Engineer: One tryptophan stands out in a loop on our target, a DUF5655 domain-containing protein from Fusobacterium. What faces it, and what are we starting from?

Analyst: The second CDR of a nanobody. These are the two chains, numbered sequentially from the first residue shown, not by an antibody scheme.

Target: MSTWKFDDNFGYMESREYLDQIMKEFNDLFKTDGLLLNKTSVGIRFDSFKGYDISIEAFFIKVPRLDYKIEIFRIEQPLVKEYPITVFNSIVKQNEECWDIESLKEAVERITTSRRLNDIINNLRSRVLYAY

Starting binder: QVQLVESGGGLVQPGRSLRLSCAASGYDIKYSQMAWYRQAPGKQRELVASIDSRGDANYADSVKGRFTISRDNGKNTVYLQMNSLKPEDTAVYYCNVSNGEYWGQGTQVTVSS

Here is the predicted structure of the unmutated complex.
Amino acid sequence: MSTWKFDDNFGYMESREYLDQIMKEFNDLFKTDGLLLNKTSVGIRFDSFKGYDISIEAFFIKVPRLDYKIEIFRIEQPLVKEYPITVFNSIVKQNEECWDIESLKEAVERITTSRRLNDIINNLRSRVLYAY
Amino acid sequence: QVQLVESGGGLVQPGRSLRLSCAASGYDIKYSQMAWYRQAPGKQRELVASIDSRGDANYADSVKGRFTISRDNGKNTVYLQMNSLKPEDTAVYYCNVSNGEYWGQGTQVTVSS
């Protein structure tokens, strides 16, 4: 007999799987160019509007040859539930609330397919090509 | 380059209404949670109302039932309708994108007889 009634309905988070997938895709595509997409934990904050704790992760392109990195977006996600997720576009300093996997994909794709990011990536690739 | 510009403040008698506007430029508010804060002299800035990207609003207990936050994404603008104003509502009112990054300059609301 237990004080806790526990239904072991363990499942993966589709949002976490998607974010891992886009990092793998970037790394497969650009690793030979010397570019890597990494993430790092920024921390946890309490959001008084929403009444729960938010995990914050930053995603950045690293260019080891140049000793350089640039943050491209942040993900703010509740600790105790999957949504809403805020995608913060670090390049243009604009955020989007996402309420499901489809809106998360759309928000991230607006960043990853943007002309601004494509120009950044290609400029970095060129600098690596000409580095000692 | 992001600017949030509040307007609509003023001096009014108790029981009257004011409507504040927050016009954004250089930032598309369509997908963001937006908020109004206020700061009275000698006090800390406090949350008054918020509205998420779906249009769902939350209010501080002190203004619930009297204030209404709304958004017009087509005009890139957030509003605060303030009814039944009390002297305690006297403050500078600020608009904010709810991740805390962008703030307006504020608009003064004074409720006095």
């Amino acid at each position: 007999m237990s004080t806790w009634k526990f239904d072991d309905n363990f499942g993966y988070m589709e949002s976490r799987e998607y974010l891992d997938q886009i990092m793998k895709e970037f790394n497969d595509l650009f690793k030979t160019d010397g570019l890597l997409l990494n993430k790092t934990s920024v921390g946890i904050r309490f959001d008084s509007f929403k009444g729960y704790d938010i995990s914050i992760e930053a995603f950045f392109i690293k260019v080891p040859r140049l000793d350089y990195k640039i943050e491209i977006f942040r993900i703010e996600q509740p600790l105790v539930k999957e949504y809403p997720i805020t995608v913060f576009n670090s390049i243009v300093k604009q955020n989007e609330e996402c309420w499901d996997i489809e809106s998360l994909k759309e928000a991230v794709e607006r960043i990853t397919t943007s002309r601004r990011l494509n120009d950044i990536i290609n400029n970095l690739r060129s600098r690596v090509l000409y580095a000692y | 380059q992001v600017q949030l510009v509040e307007s609509g403040g003023g001096l009014v008698q108790p029981g009257r209404s004011l409507r504040l506007s927050c016009a954004a430029s250089g930032y598309d508010i369509k997908y963001s949670q937006m908020a109004w804060y206020r700061q009275a002299p000698g006090k800390q800035r406090e949350l008054v109302a918020s509205i998420d990207s779906r249009g769902d609003a939350n209010y501080a207990d002190s203004v619930k039932g009297r204030f209404t936050i709304s958004r017009d994404n087509g005009k890139n603008t957030v509003y605060l309708q303030m009814n039944s104003l009390k002297p305690e509502d006297t403050a500078v009112y600020y608009c904010n994108v709810s991740n805390g990054e962008y703030w307006g300059q504020g608009t003064q609301v004074t409720v006095s007889s």

Analyst: The tryptophan is target Trp99. Binder Asp52 and Arg54 lie against it, and Ser53 hydrogen-bonds to it. Around it are target Phe49, a greasy patch, and the strand from Lys93 to Glu97, polar and ending in two acids. Structures and effects alike are computed: each effect rests on a prediction model's score for the interface, not on a measurement.

Engineer: Start with Asp52→Val in CDR2 together with Tyr102→Arg in CDR3. Does the pair cost us anything in binding to the target?

Analyst: Yes, a large predicted loss, so the starting design stays the incumbent. Asp52 lies against Trp99, with its charge near the like charge of Glu97. Tyr102 rests on Lys93 and hydrogen-bonds to its backbone. The model finds no reliable placement for the variant, so its new contacts can't be read. Arginine near Lys93 probably suffers from like charge, but the pair doesn't separate the two effects.

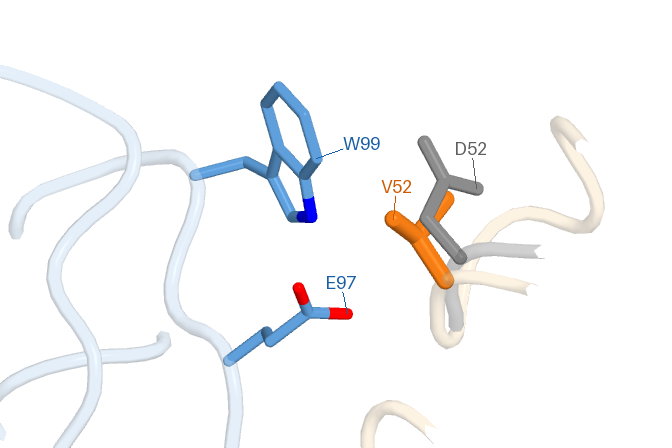
Close-up of Asp52→Val, with the old side chain gray, the new one orange, and target residues Glu97 and Trp99 blue. In every panel, a dashed line is a polar contact in that particular model; the text follows the consensus of the predictions, so the two can differ.

Engineer: Next, two CDR3 neighbors: Ser98→Asp and Asn99→Ser. True or false: with both, the binder no longer binds the target as well as the incumbent.

Analyst: True; it is predicted to bind less well, and the incumbent stays. Ser98 sits against Phe49, while Asn99 only grazes Phe88 and Asn95. The variant's placement is uncertain. A charged aspartate is likely a poor match for the greasy Phe49, though the pair alone can't assign the blame.

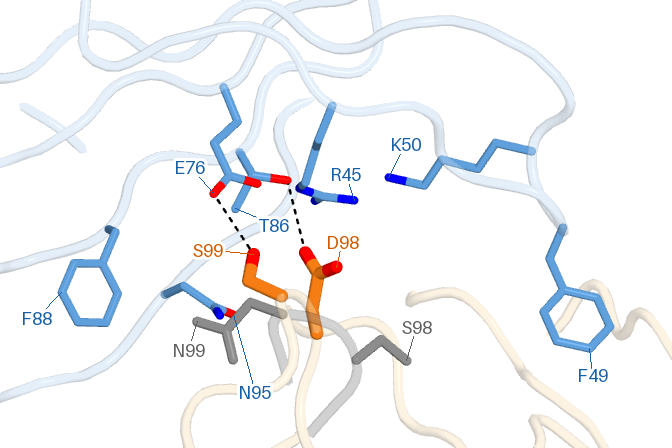
Close-up of Ser98→Asp and Asn99→Ser, with target residues Arg45, Phe49, Lys50, Glu76, Thr86, Phe88 and Asn95.

Engineer: Now a single change in CDR1, Tyr31→Arg. What does it do to binding?

Analyst: It enhances predicted binding, and this design becomes the incumbent. Tyr31 rests on Glu96 and shares a backbone-to-backbone hydrogen bond with Glu97. Arg31 keeps both and adds a salt bridge to Glu96, the likely source of the gain, despite sitting near the like charge of target Arg110.

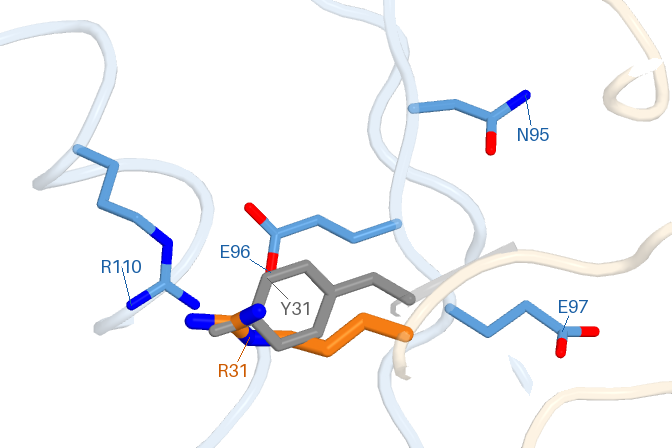
Close-up of Tyr31→Arg, with target residues Asn95, Glu96, Glu97 and Arg110.

Engineer: On top of Arg31, take Val97→Gln and Tyr102→Phe, both in CDR3. Any cost in binding?

Analyst: No cost; binding is predicted to improve, and both changes carry forward. Val97 merely grazes Asn95. Gln97 hydrogen-bonds to that residue's side chain and backbone and rests on Gln94. Phe102 gives up a hydrogen bond to the backbone of Val92 but stays against Lys93. Tyr27 and Ser32 each lose a hydrogen bond to Asn95. The new polar contacts at 97 plausibly outweigh those losses, though the two changes were modelled only together.

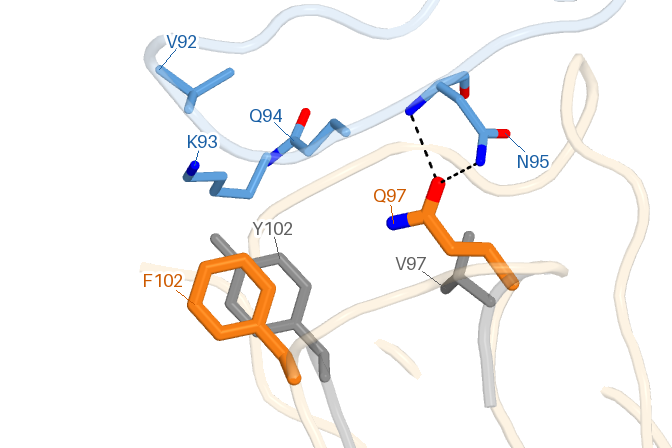
Close-up of Val97→Gln and Tyr102→Phe, with target residues Val92, Lys93, Gln94 and Asn95.

Engineer: Asp52→Tyr in CDR2 with Gln97→Glu in CDR3. True or false: the binder no longer binds as well as the incumbent.

Analyst: True, and the predicted drop is large; the incumbent stands. Asp52 rests on Trp99, and Gln97 holds Asn95 and Gln94. No dependable placement emerges for either replacement. Perhaps a charged group suits those neutral amides less well than glutamine does, but Tyr52 may share the blame.

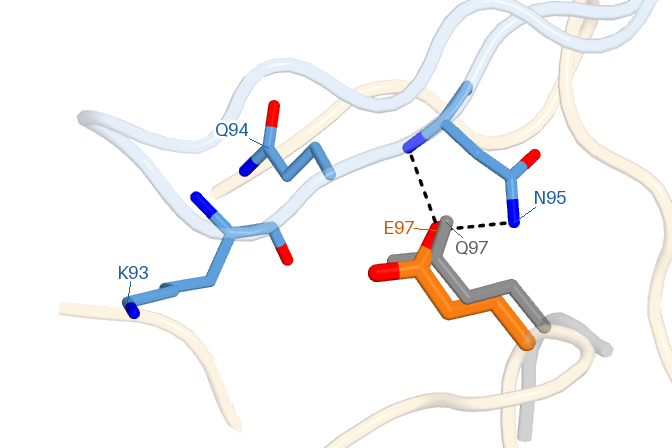
Close-up of Gln97→Glu, with target residues Lys93, Gln94 and Asn95.

Engineer: Explain what Gln33→Asn in CDR1 and Gln97→Arg in CDR3 do to binding.

Analyst: Together they impair it severely, by prediction, and neither is kept. Gln33 lies against Glu97; Gln97 has the same Asn95 and Gln94 contacts as before. The variant's pose is too uncertain to read. Arginine, like glutamate, puts a charge where a neutral amide sat, which may be the trouble, but Asn33 is not cleared.

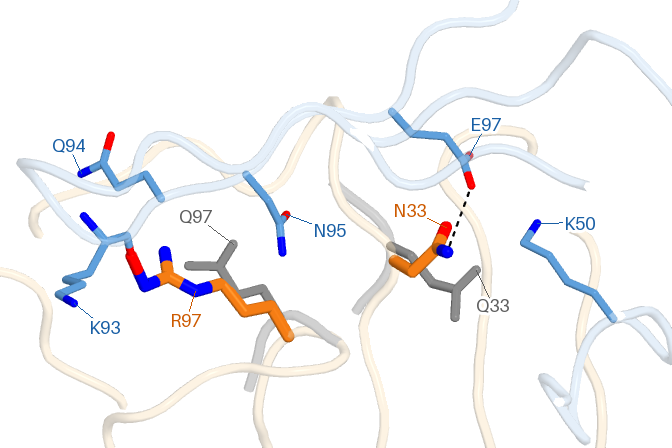
Close-up of Gln97→Arg and Gln33→Asn, with target residues Lys50, Lys93, Gln94, Asn95 and Glu97.

Engineer: Arg31→Asn in CDR1 plus Phe102→Arg in CDR3. Does that cost us binding?

Analyst: Yes, some predicted binding is lost, and the incumbent stays. Asn31 keeps its place on Glu96 and the backbone hydrogen bond with Glu97, but loses the salt bridge and the contact with Arg110. Arg102 has no lasting hold on the target, where Phe102 rested on Lys93. Asp52 also comes away from Trp99. Lost charge pairing at 31 probably contributes, but the shares are unknown.

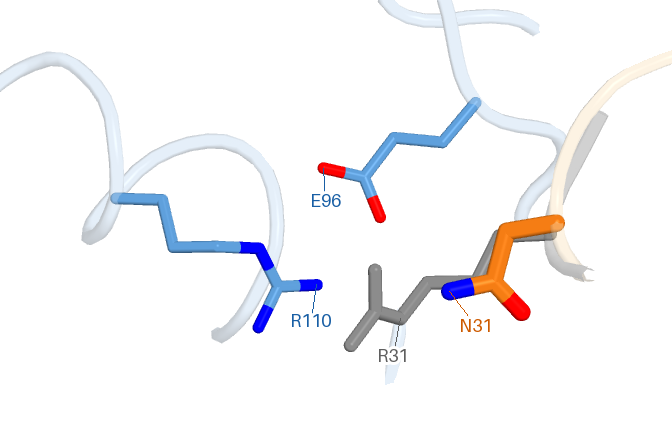
Close-up of Arg31→Asn, with target residues Glu96 and Arg110.

Engineer: Asn99→Ser alone, in CDR3. True or false: the binder no longer binds as well as the incumbent.

Analyst: False; it is predicted to bind about equally well. With nothing gained, the incumbent keeps Asn99. Either side chain only brushes Arg45 and Glu76, so a small polar swap has little to disturb. This also hints that Ser98→Asp caused most of the earlier loss with Asn99→Ser, although that pair was modelled in the starting design.

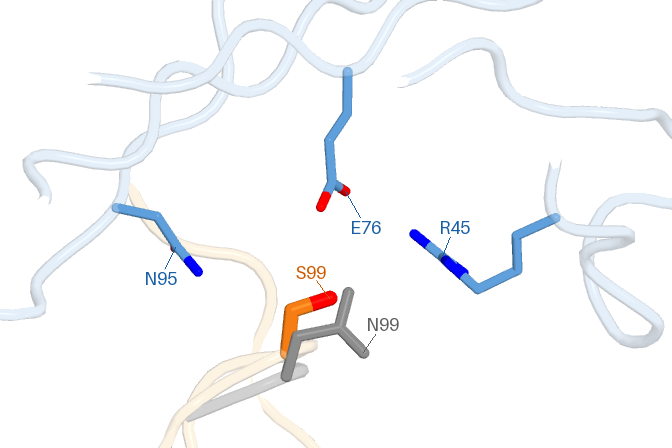
Close-up of Asn99→Ser, with target residues Arg45, Glu76 and Asn95.

Engineer: Explain the effect of Arg31→Met in CDR1 with Tyr59→Asn in CDR2.

Analyst: The pair impairs predicted binding, so the incumbent stays. Met31 still covers Glu96 and keeps the backbone hydrogen bond with Glu97, but the salt bridge and the Arg110 contact go. Residue 59 only skims Phe49 before and after. The missing charge at 31 is the likelier cause, though not an isolated one.

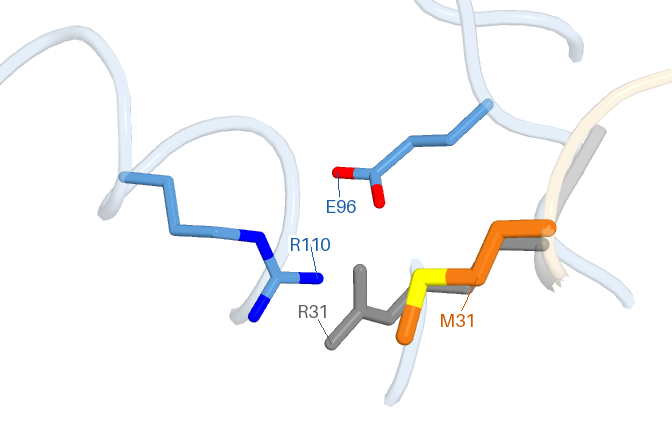
Close-up of Arg31→Met, with target residues Glu96 and Arg110.

Engineer: Arg31→Glu in CDR1 and Glu101→Asp in CDR3: do they cost us anything?

Analyst: Yes, a large predicted loss; neither is adopted. Arg31 pairs with Glu96, and Glu101 forms a salt bridge with Lys93. The model can't place the variant reliably. Glu31 would likely be repelled by Glu96 and Glu97, while the shorter Asp101 may or may not add to the damage.

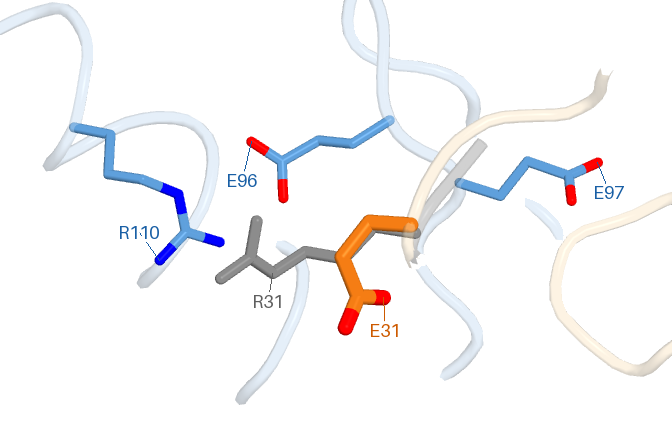
Close-up of Arg31→Glu, with target residues Glu96, Glu97 and Arg110.

Engineer: Arg31→Tyr alone, then, restoring the starting residue. True or false: it binds less well than the incumbent.

Analyst: True, it is predicted to bind less well, and Arg31 stays. Tyr31 still touches Glu96 and Arg110 and keeps the backbone hydrogen bond with Glu97. What disappears is the salt bridge to Glu96, which fits arginine's advantage here.

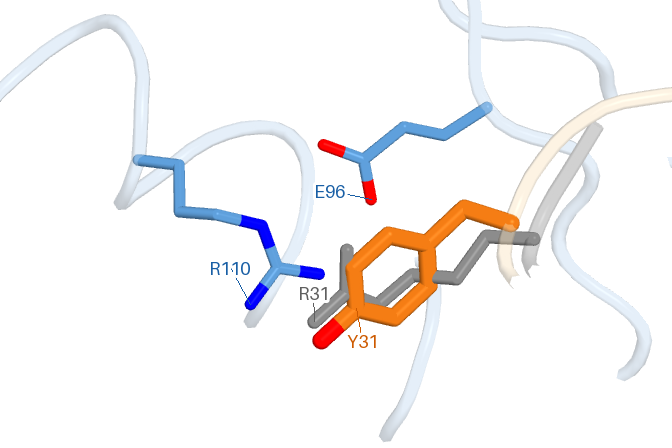
Close-up of Arg31→Tyr, with target residues Glu96 and Arg110.

Engineer: What do Arg54→Ser in CDR2 and Gln97→Asp in CDR3 do to binding?

Analyst: They impair it badly in the prediction, and the incumbent holds. Arg54 rests on Trp99; Gln97 bonds to Asn95 and sits on Gln94. The replacements have no trustworthy pose. Aspartate is another charge in place of the neutral amide, a plausible problem, but serine also gives up arginine's reach over Trp99.

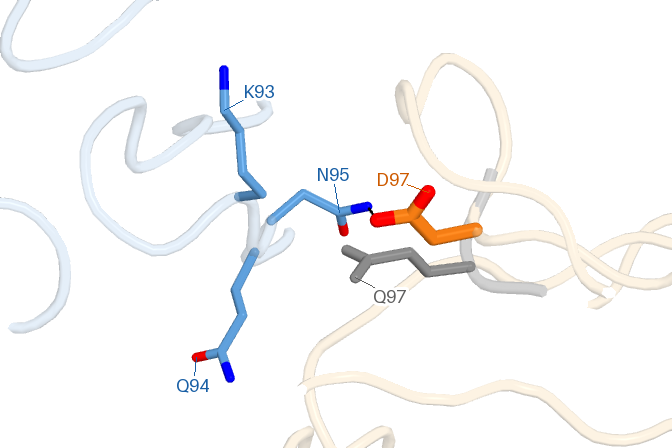
Close-up of Gln97→Asp, with target residues Lys93, Gln94 and Asn95.

Engineer: Arg31→Tyr again, now with Arg54→Trp in CDR2. Is there a cost?

Analyst: Yes, a large one by prediction, and the incumbent remains. Arg31→Tyr alone costs less, so Trp54 appears to add harm in that setting. Arg54 rests on Trp99, but the variant's own placement is unreliable, so the contacts don't show why tryptophan fails to replace it.

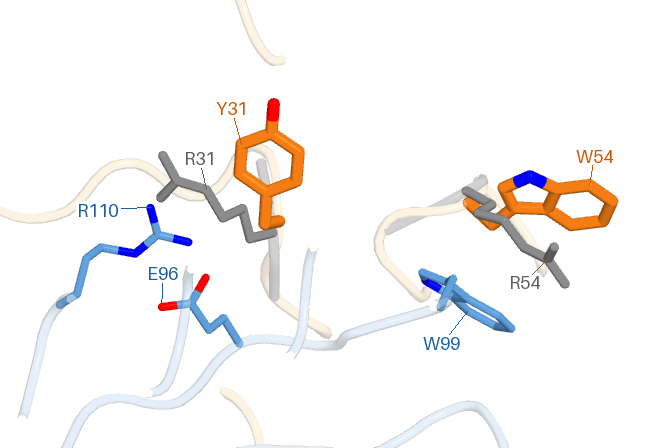
Arg31→Tyr and Arg54→Trp laid onto the earlier design's pose, with target residues Glu96, Trp99 and Arg110.

Engineer: Ser32→Arg in CDR1 with Arg54→Gln in CDR2. True or false: the binder does worse than the incumbent.

Analyst: True, much worse by prediction, so both are dropped. Ser32 hydrogen-bonds to the backbone of Asn95, and Arg54 covers Trp99. No firm pose exists for the variant. A bulky, charged arginine may not fit where small Ser32 sits, but Gln54 could be hurting too.

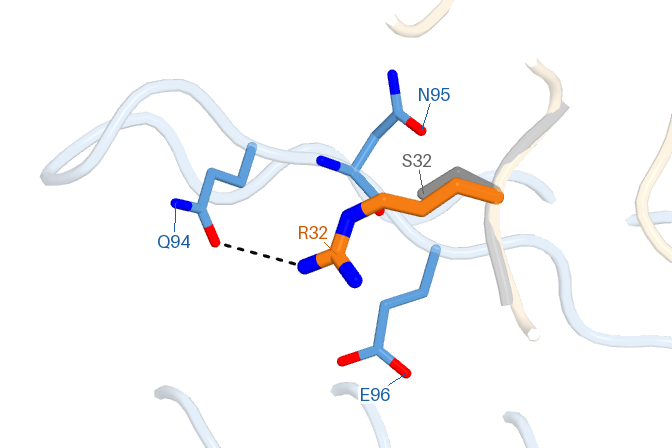
Close-up of Ser32→Arg, with target residues Gln94, Asn95 and Glu96.

Engineer: Explain what Gln33→Glu in CDR1 and Ser98→Tyr in CDR3 do.

Analyst: Together they enhance predicted binding and become part of the incumbent. Gln33 lies against Glu97; Glu33 forms a salt bridge with Lys50, though near the like charge of Glu97. Ser98's backbone hydrogen bond to Asn95 survives in Tyr98, which also hydrogen-bonds to Asp47 and covers Phe49 and Lys50. Glu101 trades its Lys93 salt bridge for contact with Phe88. Tyrosine's aromatic surface probably helps, but the credit stays shared.

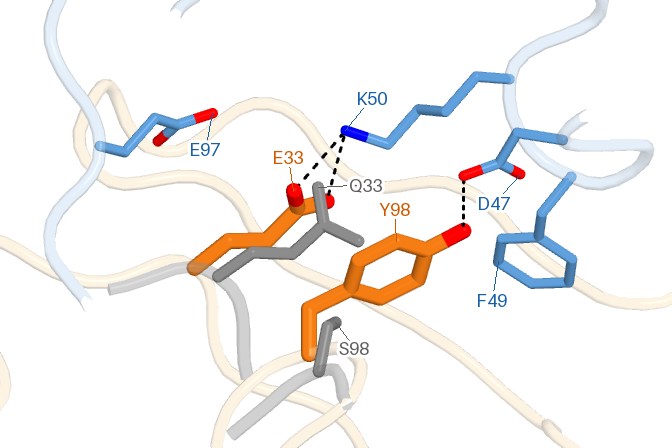
Close-up of Ser98→Tyr and Gln33→Glu, with target residues Asp47, Phe49, Lys50 and Glu97.

Engineer: Arg54→Pro alone, in CDR2. Does it cost us binding?

Analyst: Yes, binding is predicted to weaken, and Arg54 stays. Both residues rest on Trp99, so the listed contacts don't explain the loss. Proline does lack arginine's positive charge, which can sit favorably beside an aromatic ring.

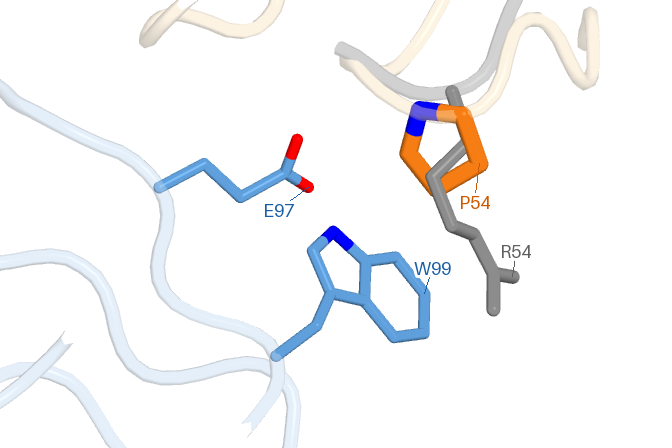
Close-up of Arg54→Pro, with target residues Glu97 and Trp99.

Engineer: Which design stands at the end?

Analyst: The one carrying Tyr31→Arg, Gln33→Glu, Val97→Gln, Ser98→Tyr and Tyr102→Phe. It is predicted to bind far better than the start, with a confident modelled interface.

Final binder: QVQLVESGGGLVQPGRSLRLSCAASGYDIKRSEMAWYRQAPGKQRELVASIDSRGDANYADSVKGRFTISRDNGKNTVYLQMNSLKPEDTAVYYCNQYNGEFWGQGTQVTVSS

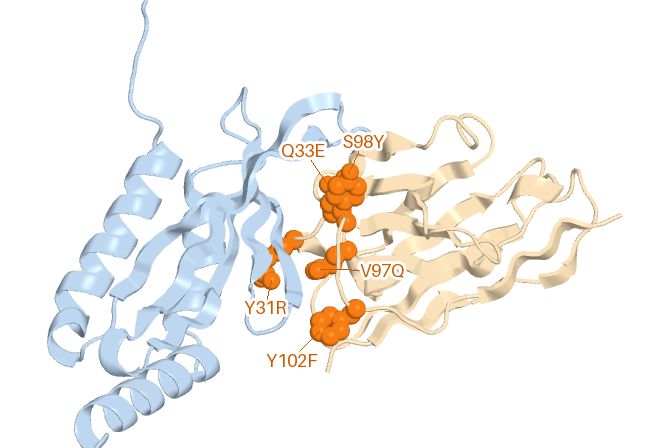
The whole final complex, target pale blue and binder pale orange, with side chains that differ from the start as orange spheres.

Engineer: So what does this target want from a binder?

Analyst: The predictions favor a positive charge at 31, facing Glu96. Arginine beats tyrosine in both directions, and the pairs with asparagine, methionine or glutamate there all lose. One doubt: the final model keeps Arg31 against Glu96 but no longer shows a distinct salt bridge. At 32, they favor keeping the small, polar serine that bonds to Asn95's backbone.

At 97, they favor neutral glutamine for Asn95; glutamate, arginine and aspartate all fall in losing pairs, never tested alone. At 98, tyrosine suits Phe49, Lys50 and Asp47, while aspartate looks poor. Glu33 comes with Tyr98, so its own value is open. At 102, an aromatic beside Lys93 looks safer than arginine, which appears only in losing pairs.

Across Trp99, they favor keeping Arg54: proline alone weakens binding, and serine, glutamine and tryptophan sit in losing combinations. Asp52 is best left alone too, since both pairs that replace it lose heavily. Position 99 tolerates serine and offers little to gain. Above all, avoid acids facing Glu96 and Glu97, and extra positive charge beside Lys93.